The nanobody covers a patch of β-sheet on an SRPBCC family protein from Actinomycetes, together with adjoining glycine-rich loops. Small side chains and exposed hydrophobic ones make up much of this surface, with a histidine and arginines among them.

Target sequence: MSADSAVTGAGVELSLLVDLPPERLWELVTDVPGYGRWSPECEHTAWLGGATGRVGDRFAGRNRFGGGFVTSVVSVVTELSRPEVFAWVVLDGSGEVDRPGSVWRYELAPGAGAGQTSLRHSFVHGPGETGLRVLARQDPAALDRRLAELRHNMAASLAAMLDGERYREVPR

Starting nanobody: EVQLVESGGGLVQPGRSLTLSCAASGFTVSNNIMGWYRQAPGKQRELVAAIWSGDTDYADSVKGRFTISRDNAKNSIYLQMNSLRPEDTALYYCAALVFSDEKEYWGQGTQVTVSS

The two are predicted to dock like this:
């Protein structure tokens, strides 16, 4: 199996048990402008074209990496089922929503305790062309290094989003 | 201080081509998200095309017919519209998401009318 073929479908998943009701946590996970405030990697996010977060709406992000390297991405909302699912894809250069660079998801369900929510947050690399796919063609270890970095950044983003709230990561 | 000035609209026959231009000032087009939107009478404003970094996005209704491009030296973007149809008739807006301001800016629009 080539390193390039292993990139599609590779992913990161984090599961948390959060001491917030699903409707309260929903407001946090759907606050797209907040993504740029919470992420150690993404410095700005904003809705495009007067969007309000409906399926098909677009938002943009600007990411800063080591060495001052900066990229911009455009995302399209693909699922919105309040208060259970918010999902989007990140476009590659083709702009094809059904062949994206990546798929991102928040999934919420009631926790066992009152006022508690089970949160799953995930990334899955799509079939699209991305910087990671380019690197993985040249360096087979690049995929694992990026997924580890991404897991760290996702956990840090959730910690910032939930600052002041009680939660714990659930092992799987 | 941020300004977007569209030009190039007009009346054209179906099947013909037209190029729209948008000159930007107060920010650098290559560092931000730029796009063309359109609004036909009685309809919602919709995305036509967007450009960022080295990537583009197009509405399904214009794919293969319209091309967005950027000229960094002139701080401008363009929309090449080929094979125009009556349903492309709309007021076309240039728009910019300027990341440093966290704000979206809009031009005044340029009218495109496709009619026999």
């Amino acid at each position: 199996m080539s390193a390039d073929s292993a990139v599609t479908g590779a992913g990161v998943e984090l599961s948390l048990l959060v001491d917030l009701p699903p409707e309260r946590l929903w407001e946090l996970v759907t606050d797209v402008p907040g993504y740029g405030r919470w992420s150690p990697e993404c410095e700005h996010t904003a809705w495009l074209g007067g969007a309000t977060g409906r399926v098909g709406d677009r938002f943009a992000g600007r990411n800063r990496f080591g060495g001052g390297f900066v990229t911009s991405v455009v995302s399209v909302v693909t699922e919105l089922s309040r208060p259970e699912v918010f999902a989007w894809v990140v476009l590659d250069g083709s702009g094809e929503v059904d062949r994206p660079g990546s798929v991102w998801r928040y999934e919420l369900a009631p926790g066992a305790g009152a006022g508690q929510t089970s949160l799953r947050h995930s990334f899955v690399h799509g079939p699209g062309e991305t910087g990671l796919r380019v690197l993985a063609r040249q360096d087979p270890a690049a995929l694992d290094r990026r997924l580890a970095e991404l897991r760290h950044n996702m956990a840090a983003s959730l910690a910032a989003m939930l600052d002041g709230e009680r939660y714990r990561e659930v092992p799987r | 201080e941020v300004q977007l000035v569209e030009s190039g609209g007009g009346l054209v026959q179906p099947g013909r081509s037209l190029t729209l231009s948008c000159a930007a000032s107060g920010f650098t087009v290559s560092n931000n998200i730029m796009g063309w939107y359109r609004q036909a009478p009685g309809k919602q404003r919709e995305l036509v095309a967007a450009i960022w970094s080295g990537d583009t996005d197009y509405a399904d209704s214009v794919k293969g017919r319209f091309t967005i491009s950027r000229d960094n030296a002139k701080n401008s973007i363009y929309l090449q519209m080929n094979s125009l149809r009556p349903e492309d008739t709309a007021l076309y807006y240039c728009a910019a998401l300027v990341f440093s301001d966290e704000k979206e800016y809009w031009g005044q629009g340029t009218q495109v009318t496709v009619s026999s």

All structures and outcomes here are computed, and none has been measured at the bench. Residues are numbered sequentially along each chain, without an antibody scheme, and every mutation is in the binder.

In the starting model, the binder's W52 in CDR2 and F99 in CDR3 lie against the sheet, while its I33 and L97 meet target L48. Binder D57 forms a salt bridge with target R58. This design is the first incumbent, the running best from which each mutant is made and against which it is judged.

## Mutant 1: positions 52 and 55

W52→L/D55→R underperforms in silico. W52 spreads across target S72, V73, V74 and L91 and hydrogen-bonds to the S72 backbone, while D55 rests on target G93. The mutant cannot be placed reliably. Losing the broad indole is a plausible cause, but the charge reversal may also contribute.

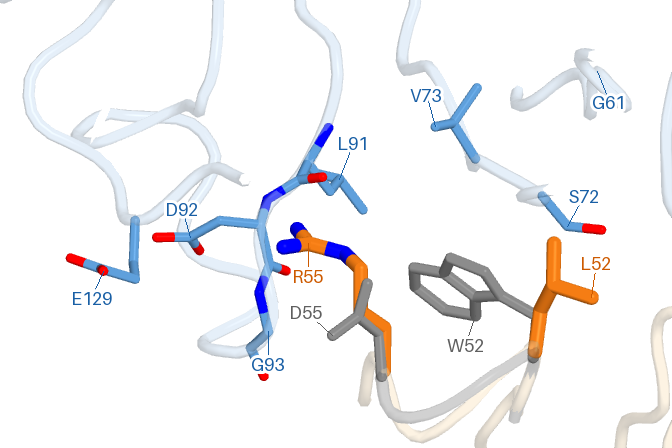
W52→L/D55→R is laid onto the incumbent's pose, with old side chains gray, new ones orange, and target residues, including S72, L91 and G93, blue. Only one of the repeated predictions is pictured each time, with dashes for its possible hydrogen bonds; only those that persist from model to model count as bonds in the text.

## Mutant 2: position 102

E102→K is predicted to be harmful. The glutamate sits against target H44, and with lysine no dependable binding mode emerges. An acid may suit the histidine better in this background, though no new contacts are available to confirm that.

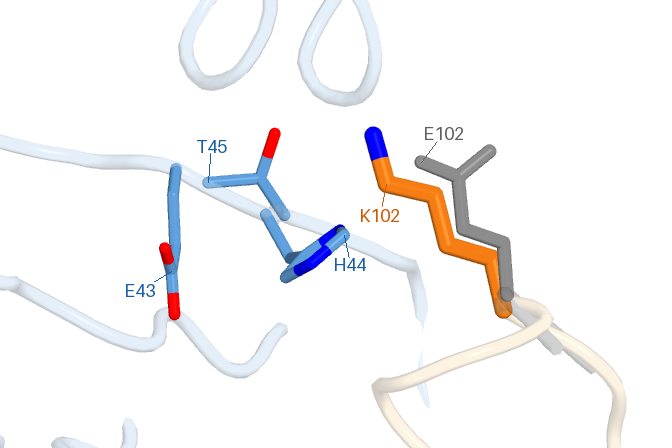
E102→K is overlaid on the incumbent's pose beside target E43, H44 and T45.

## Mutant 3: positions 99 and 104

F99→M/E104→F comes out behind in the prediction. F99 nestles among target H44, G61, R62 and S72, and E104 lies along target L48 while hydrogen-bonding to the G49 backbone. The mutant's placement is uncertain. It gives up both a flat ring at 99 and a hydrogen-bond acceptor at 104, and either could matter.

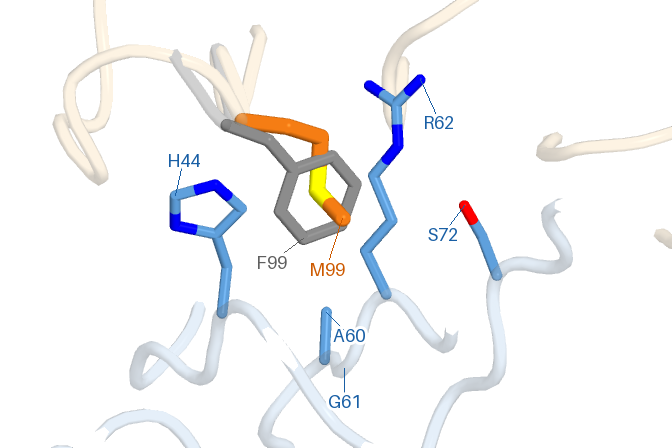
F99→M is set on the incumbent's pose among target H44, G61, R62 and S72.

## Mutant 4: positions 52 and 53

With W52→Y/S53→I, predicted binding is weaker, and the model settles on no clear complex. Tyrosine may cover target S72 through V74 less fully than tryptophan. Isoleucine also adds a branched side chain where serine only grazes target S72, so crowding is another possibility.

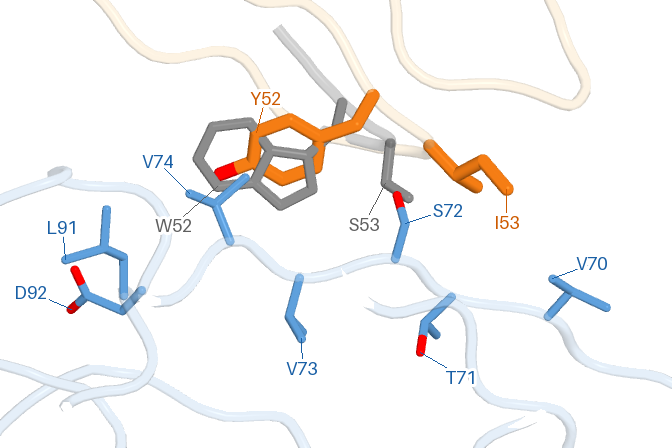
W52→Y/S53→I appears with target S72, V73, V74 and L91.

## Mutant 5: position 56

T56→D is expected to hurt. Threonine merely brushes the target loop from G93 to G95, yet the mutant has no trustworthy pose. Such light contact explains little, although another acid near a loop bearing target D92 and E96 could be repelled.

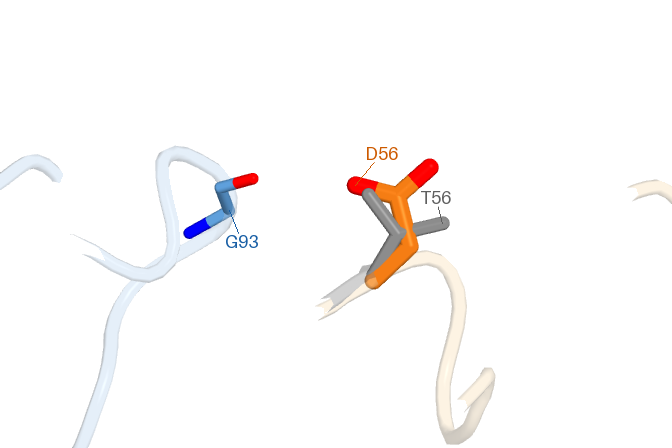
T56→D is superimposed on the incumbent's pose near target G93.

## Mutant 6: position 33

I33→V outperforms the start by a wide margin in silico and becomes the incumbent. Isoleucine touches target L48 and A60, whereas valine, one carbon smaller, keeps only L48. Elsewhere, F99 gains a backbone hydrogen bond to target H44, and E104 settles against target G49 and hydrogen-bonds to the G50 backbone. Trimming this side chain may let CDR3 seat more closely.

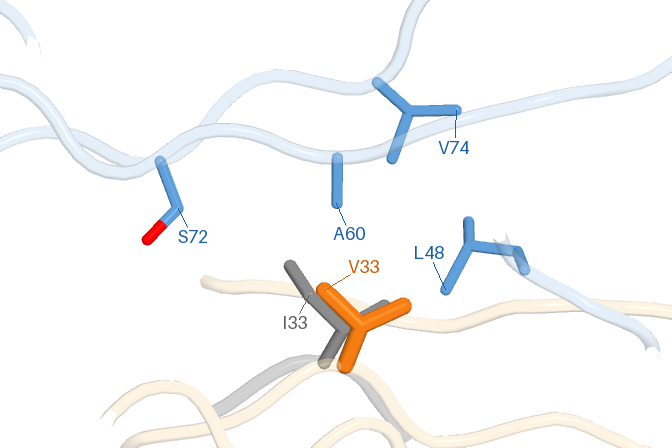
I33→V is shown with target L48, A60, S72 and V74.

## Mutant 7: position 33

V33→Y falls far behind in the prediction. Valine's fit against target L48 gives way to a complex that cannot be modelled with confidence. If even isoleucine is too bulky here, a phenol ring would probably hold the two surfaces apart.

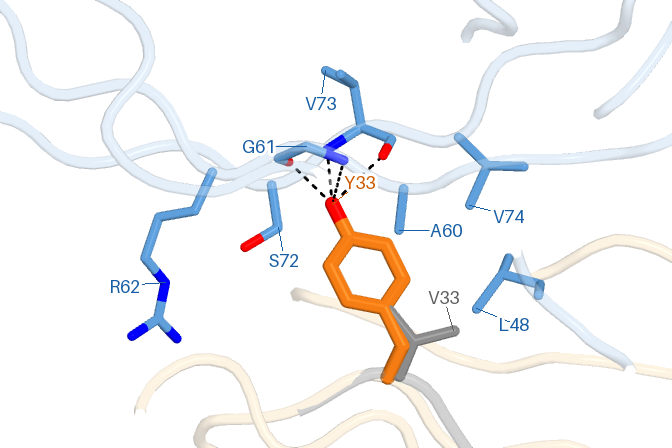
V33→Y is shown amid target L48, A60, R62 and V74.

## Mutant 8: positions 31 and 102

N31→D/E102→K is predicted to be helpful, and both mutations join V33 in the incumbent. D31 retains the backbone hydrogen bond to target R62. K102 still leans on target H44, without the hydrogen bond that glutamate makes in the V33 background. Binder K63 gains a salt bridge to target E96, while F99 loses its backbone bond to target H44 and its contact with A60, and E104 no longer packs against target G49.

Aspartate may benefit from the positive charge of target R62. However, E102→K hurts on its own in a design that still has I33, so that result cannot assign the gain here to N31→D.

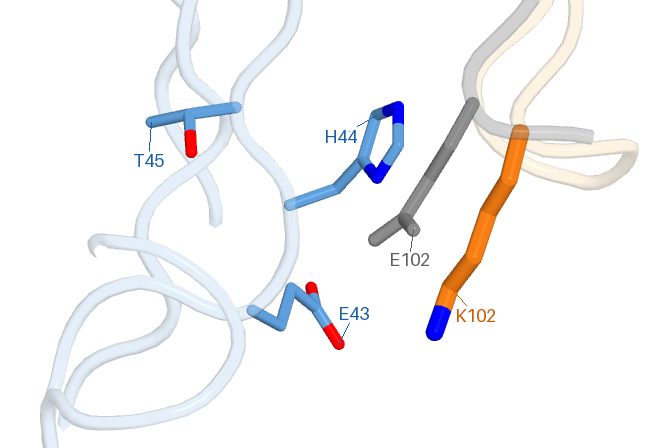
E102→K is drawn beside target E43, H44 and T45.

## Mutant 9: position 53

S53→G makes predicted binding much weaker. Serine makes only glancing contact with target S72, too little to explain why the mutant lacks a well-defined pose. Glycine may loosen CDR2 immediately beside W52.

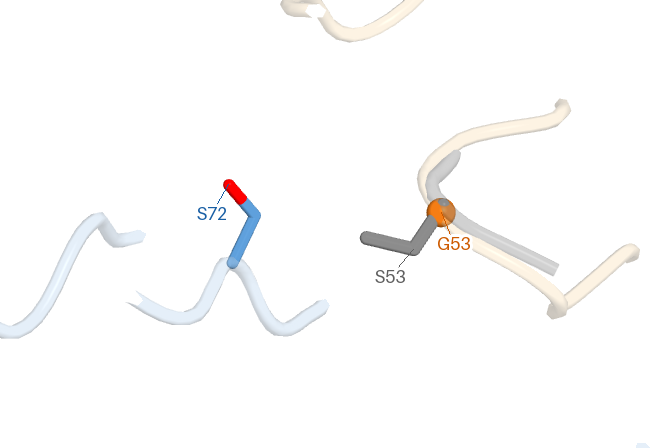
S53→G is mapped onto the incumbent's pose next to target S72.

## Mutant 10: positions 33 and 99

V33→M/F99→T underperforms badly in silico, with no reliable docking. Methionine lengthens the side chain facing target L48, and threonine probably cannot span target H44, G61, R62 and S72 as phenylalanine does. Crowding at one site and a gap at the other are both plausible, and this pair does not separate them.

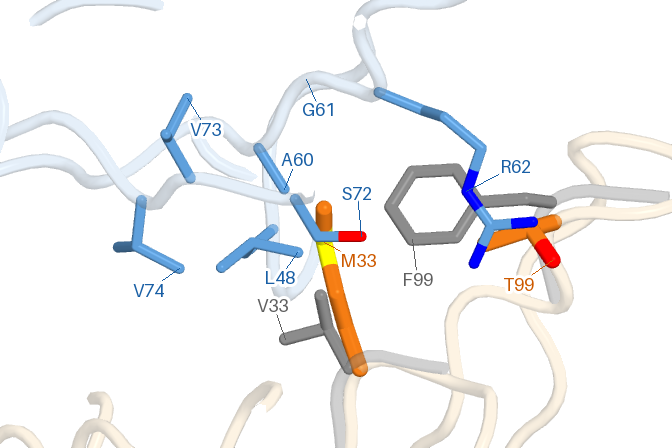
V33→M/F99→T is placed on the incumbent's pose with target L48, A60, G61, R62 and S72.

## Mutant 11: position 104

E104→Y is expected to hurt severely. Tyrosine preserves the contact with target L48 and the hydrogen bond to the G49 backbone, and even adds packing against G49. The contacts therefore do not explain the loss, though the target's loop may simply suit a flexible carboxylate better.

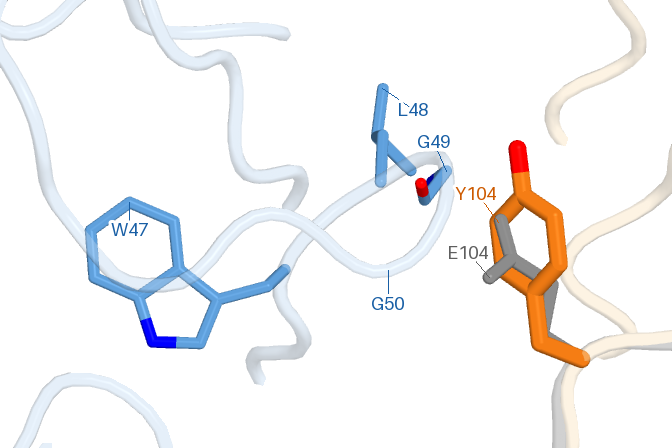
E104→Y is seen alongside target W47, L48, G49 and G50.

## Mutant 12: positions 99 and 102

F99→E/K102→Y is predicted to be very harmful. Both original residues touch target H44, and the mutant's position is unresolved. Burying a carboxylate in place of the phenyl ring could be costly even near target R62, but the tyrosine may share responsibility.

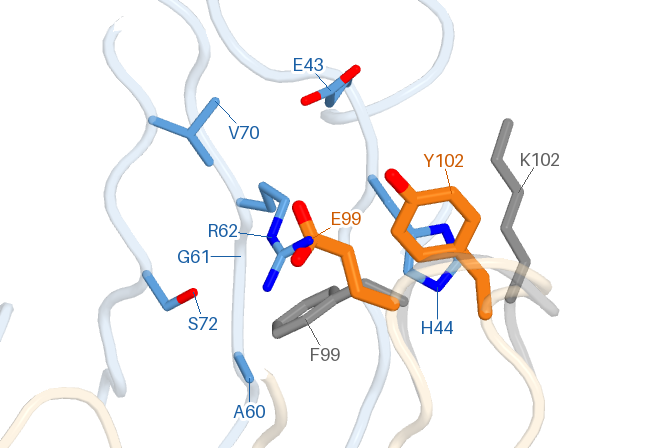
F99→E/K102→Y is overlaid on the incumbent's pose near target E43, H44, R62 and S72.

## Mutant 13: positions 52 and 99

Predicted binding is far weaker for W52→F/F99→I. Both sites stay hydrophobic, yet no convincing arrangement replaces the contacts of W52 around target V74 and of F99 around target G61. This suggests that size and shape matter at one or both positions.

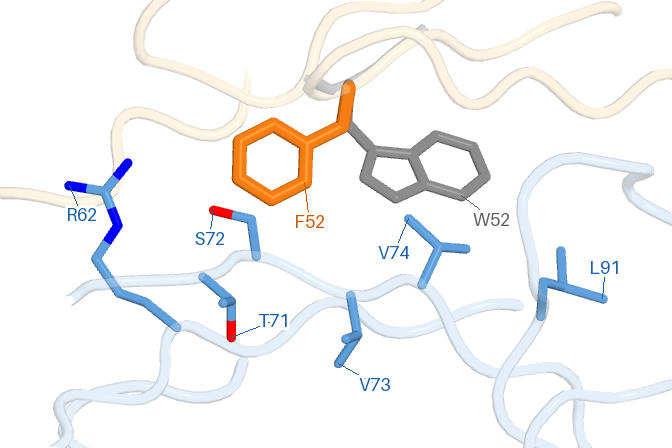
W52→F is laid onto the incumbent's pose against target S72, V73, V74 and L91.

## Mutant 14: positions 32 and 53

N32→L/S53→T comes out a long way behind in the prediction and cannot be docked with confidence. N32 scarcely reaches target R62, and S53 only skims target S72. Lost contacts are thus a poor explanation, and one or both residues may instead help shape the binder's loops.

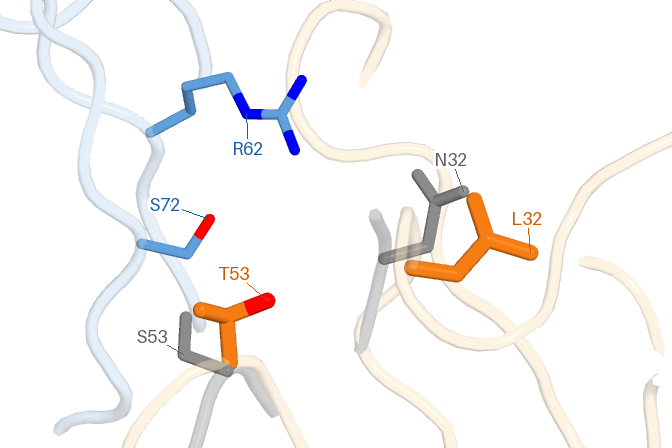
N32→L/S53→T is set on the incumbent's pose near target R62 and S72.

## Mutant 15: position 31

D31→Y underperforms heavily in silico. The backbone hydrogen bond to target R62 survives, so that contact does not account for the result. A small polar side chain, particularly an acidic one, may be a better neighbour for the arginine than a bulky ring.

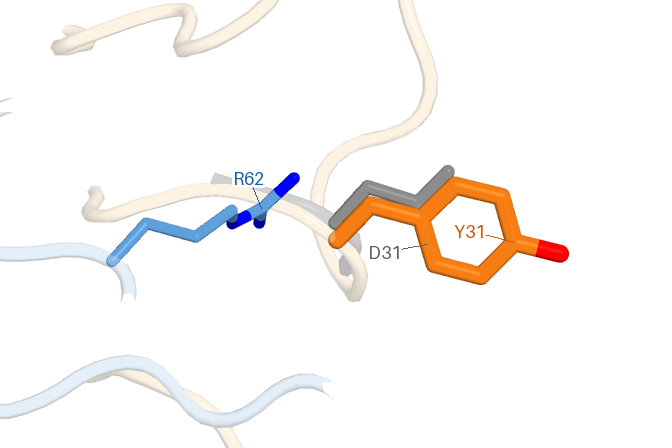
D31→Y is pictured with target R62.

## Mutant 16: position 55

D55→G comes out far ahead in the prediction and becomes the incumbent. Aspartate presses on target G93, whereas glycine hardly meets it. Removing the side chain may relieve crowding or repulsion near target D92, or let the CDR2 turn relax.

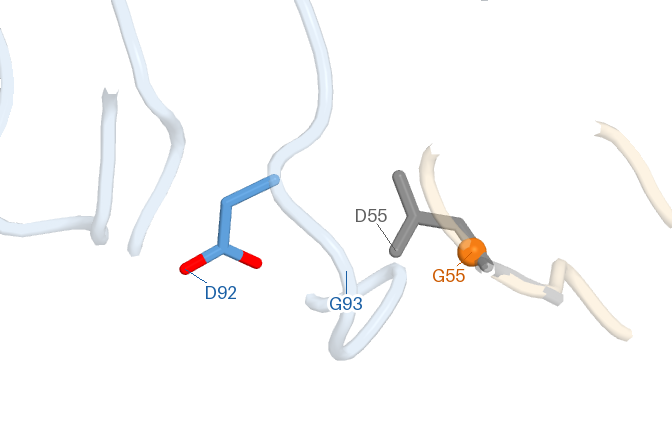
D55→G is shown next to target D92 and G93.

## The resulting design

The best design overall carries N31→D/I33→V/D55→G/E102→K and far outperforms the start in silico, with a confidently modelled interface.

Final nanobody: EVQLVESGGGLVQPGRSLTLSCAASGFTVSDNVMGWYRQAPGKQRELVAAIWSGGTDYADSVKGRFTISRDNAKNSIYLQMNSLRPEDTALYYCAALVFSDKKEYWGQGTQVTVSS

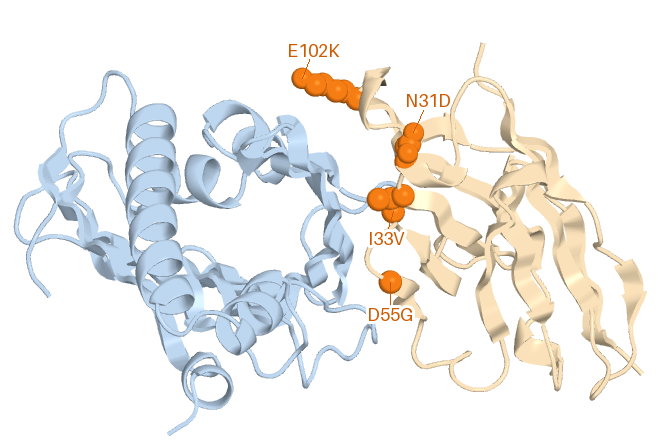
The whole final complex has the target in pale blue, the binder in pale orange, and side chains that differ from the start as orange spheres.

## What this target wants

The predictions favor broad aromatic side chains against the sheet: binder W52 on target S72, V74 and L91, and binder F99 on target H44, G61, R62 and S72. Every replacement of either fares worse, though always alongside another mutation. Binder position 33 is best served by a small hydrophobe, with valine touching target L48 and V74 in the final model.

Around this core, binder L97 covers target A46 and L48, while binder Y37, E104 and W106 engage target G49. Salt bridges join binder D57 to target R58 and binder K63 to target E96. Of these binder residues only E104 is varied, and glutamate is strongly preferred to tyrosine.

At the binder's rim, the predictions favor glycine at 55, serine at 53, threonine at 56, and D31 paired with K102. They disfavor bulk at 33, tyrosine at 31, glycine at 53 and aspartate at 56. Both large predicted gains come from smaller side chains, which suggests keeping the aromatic core and giving it room to seat.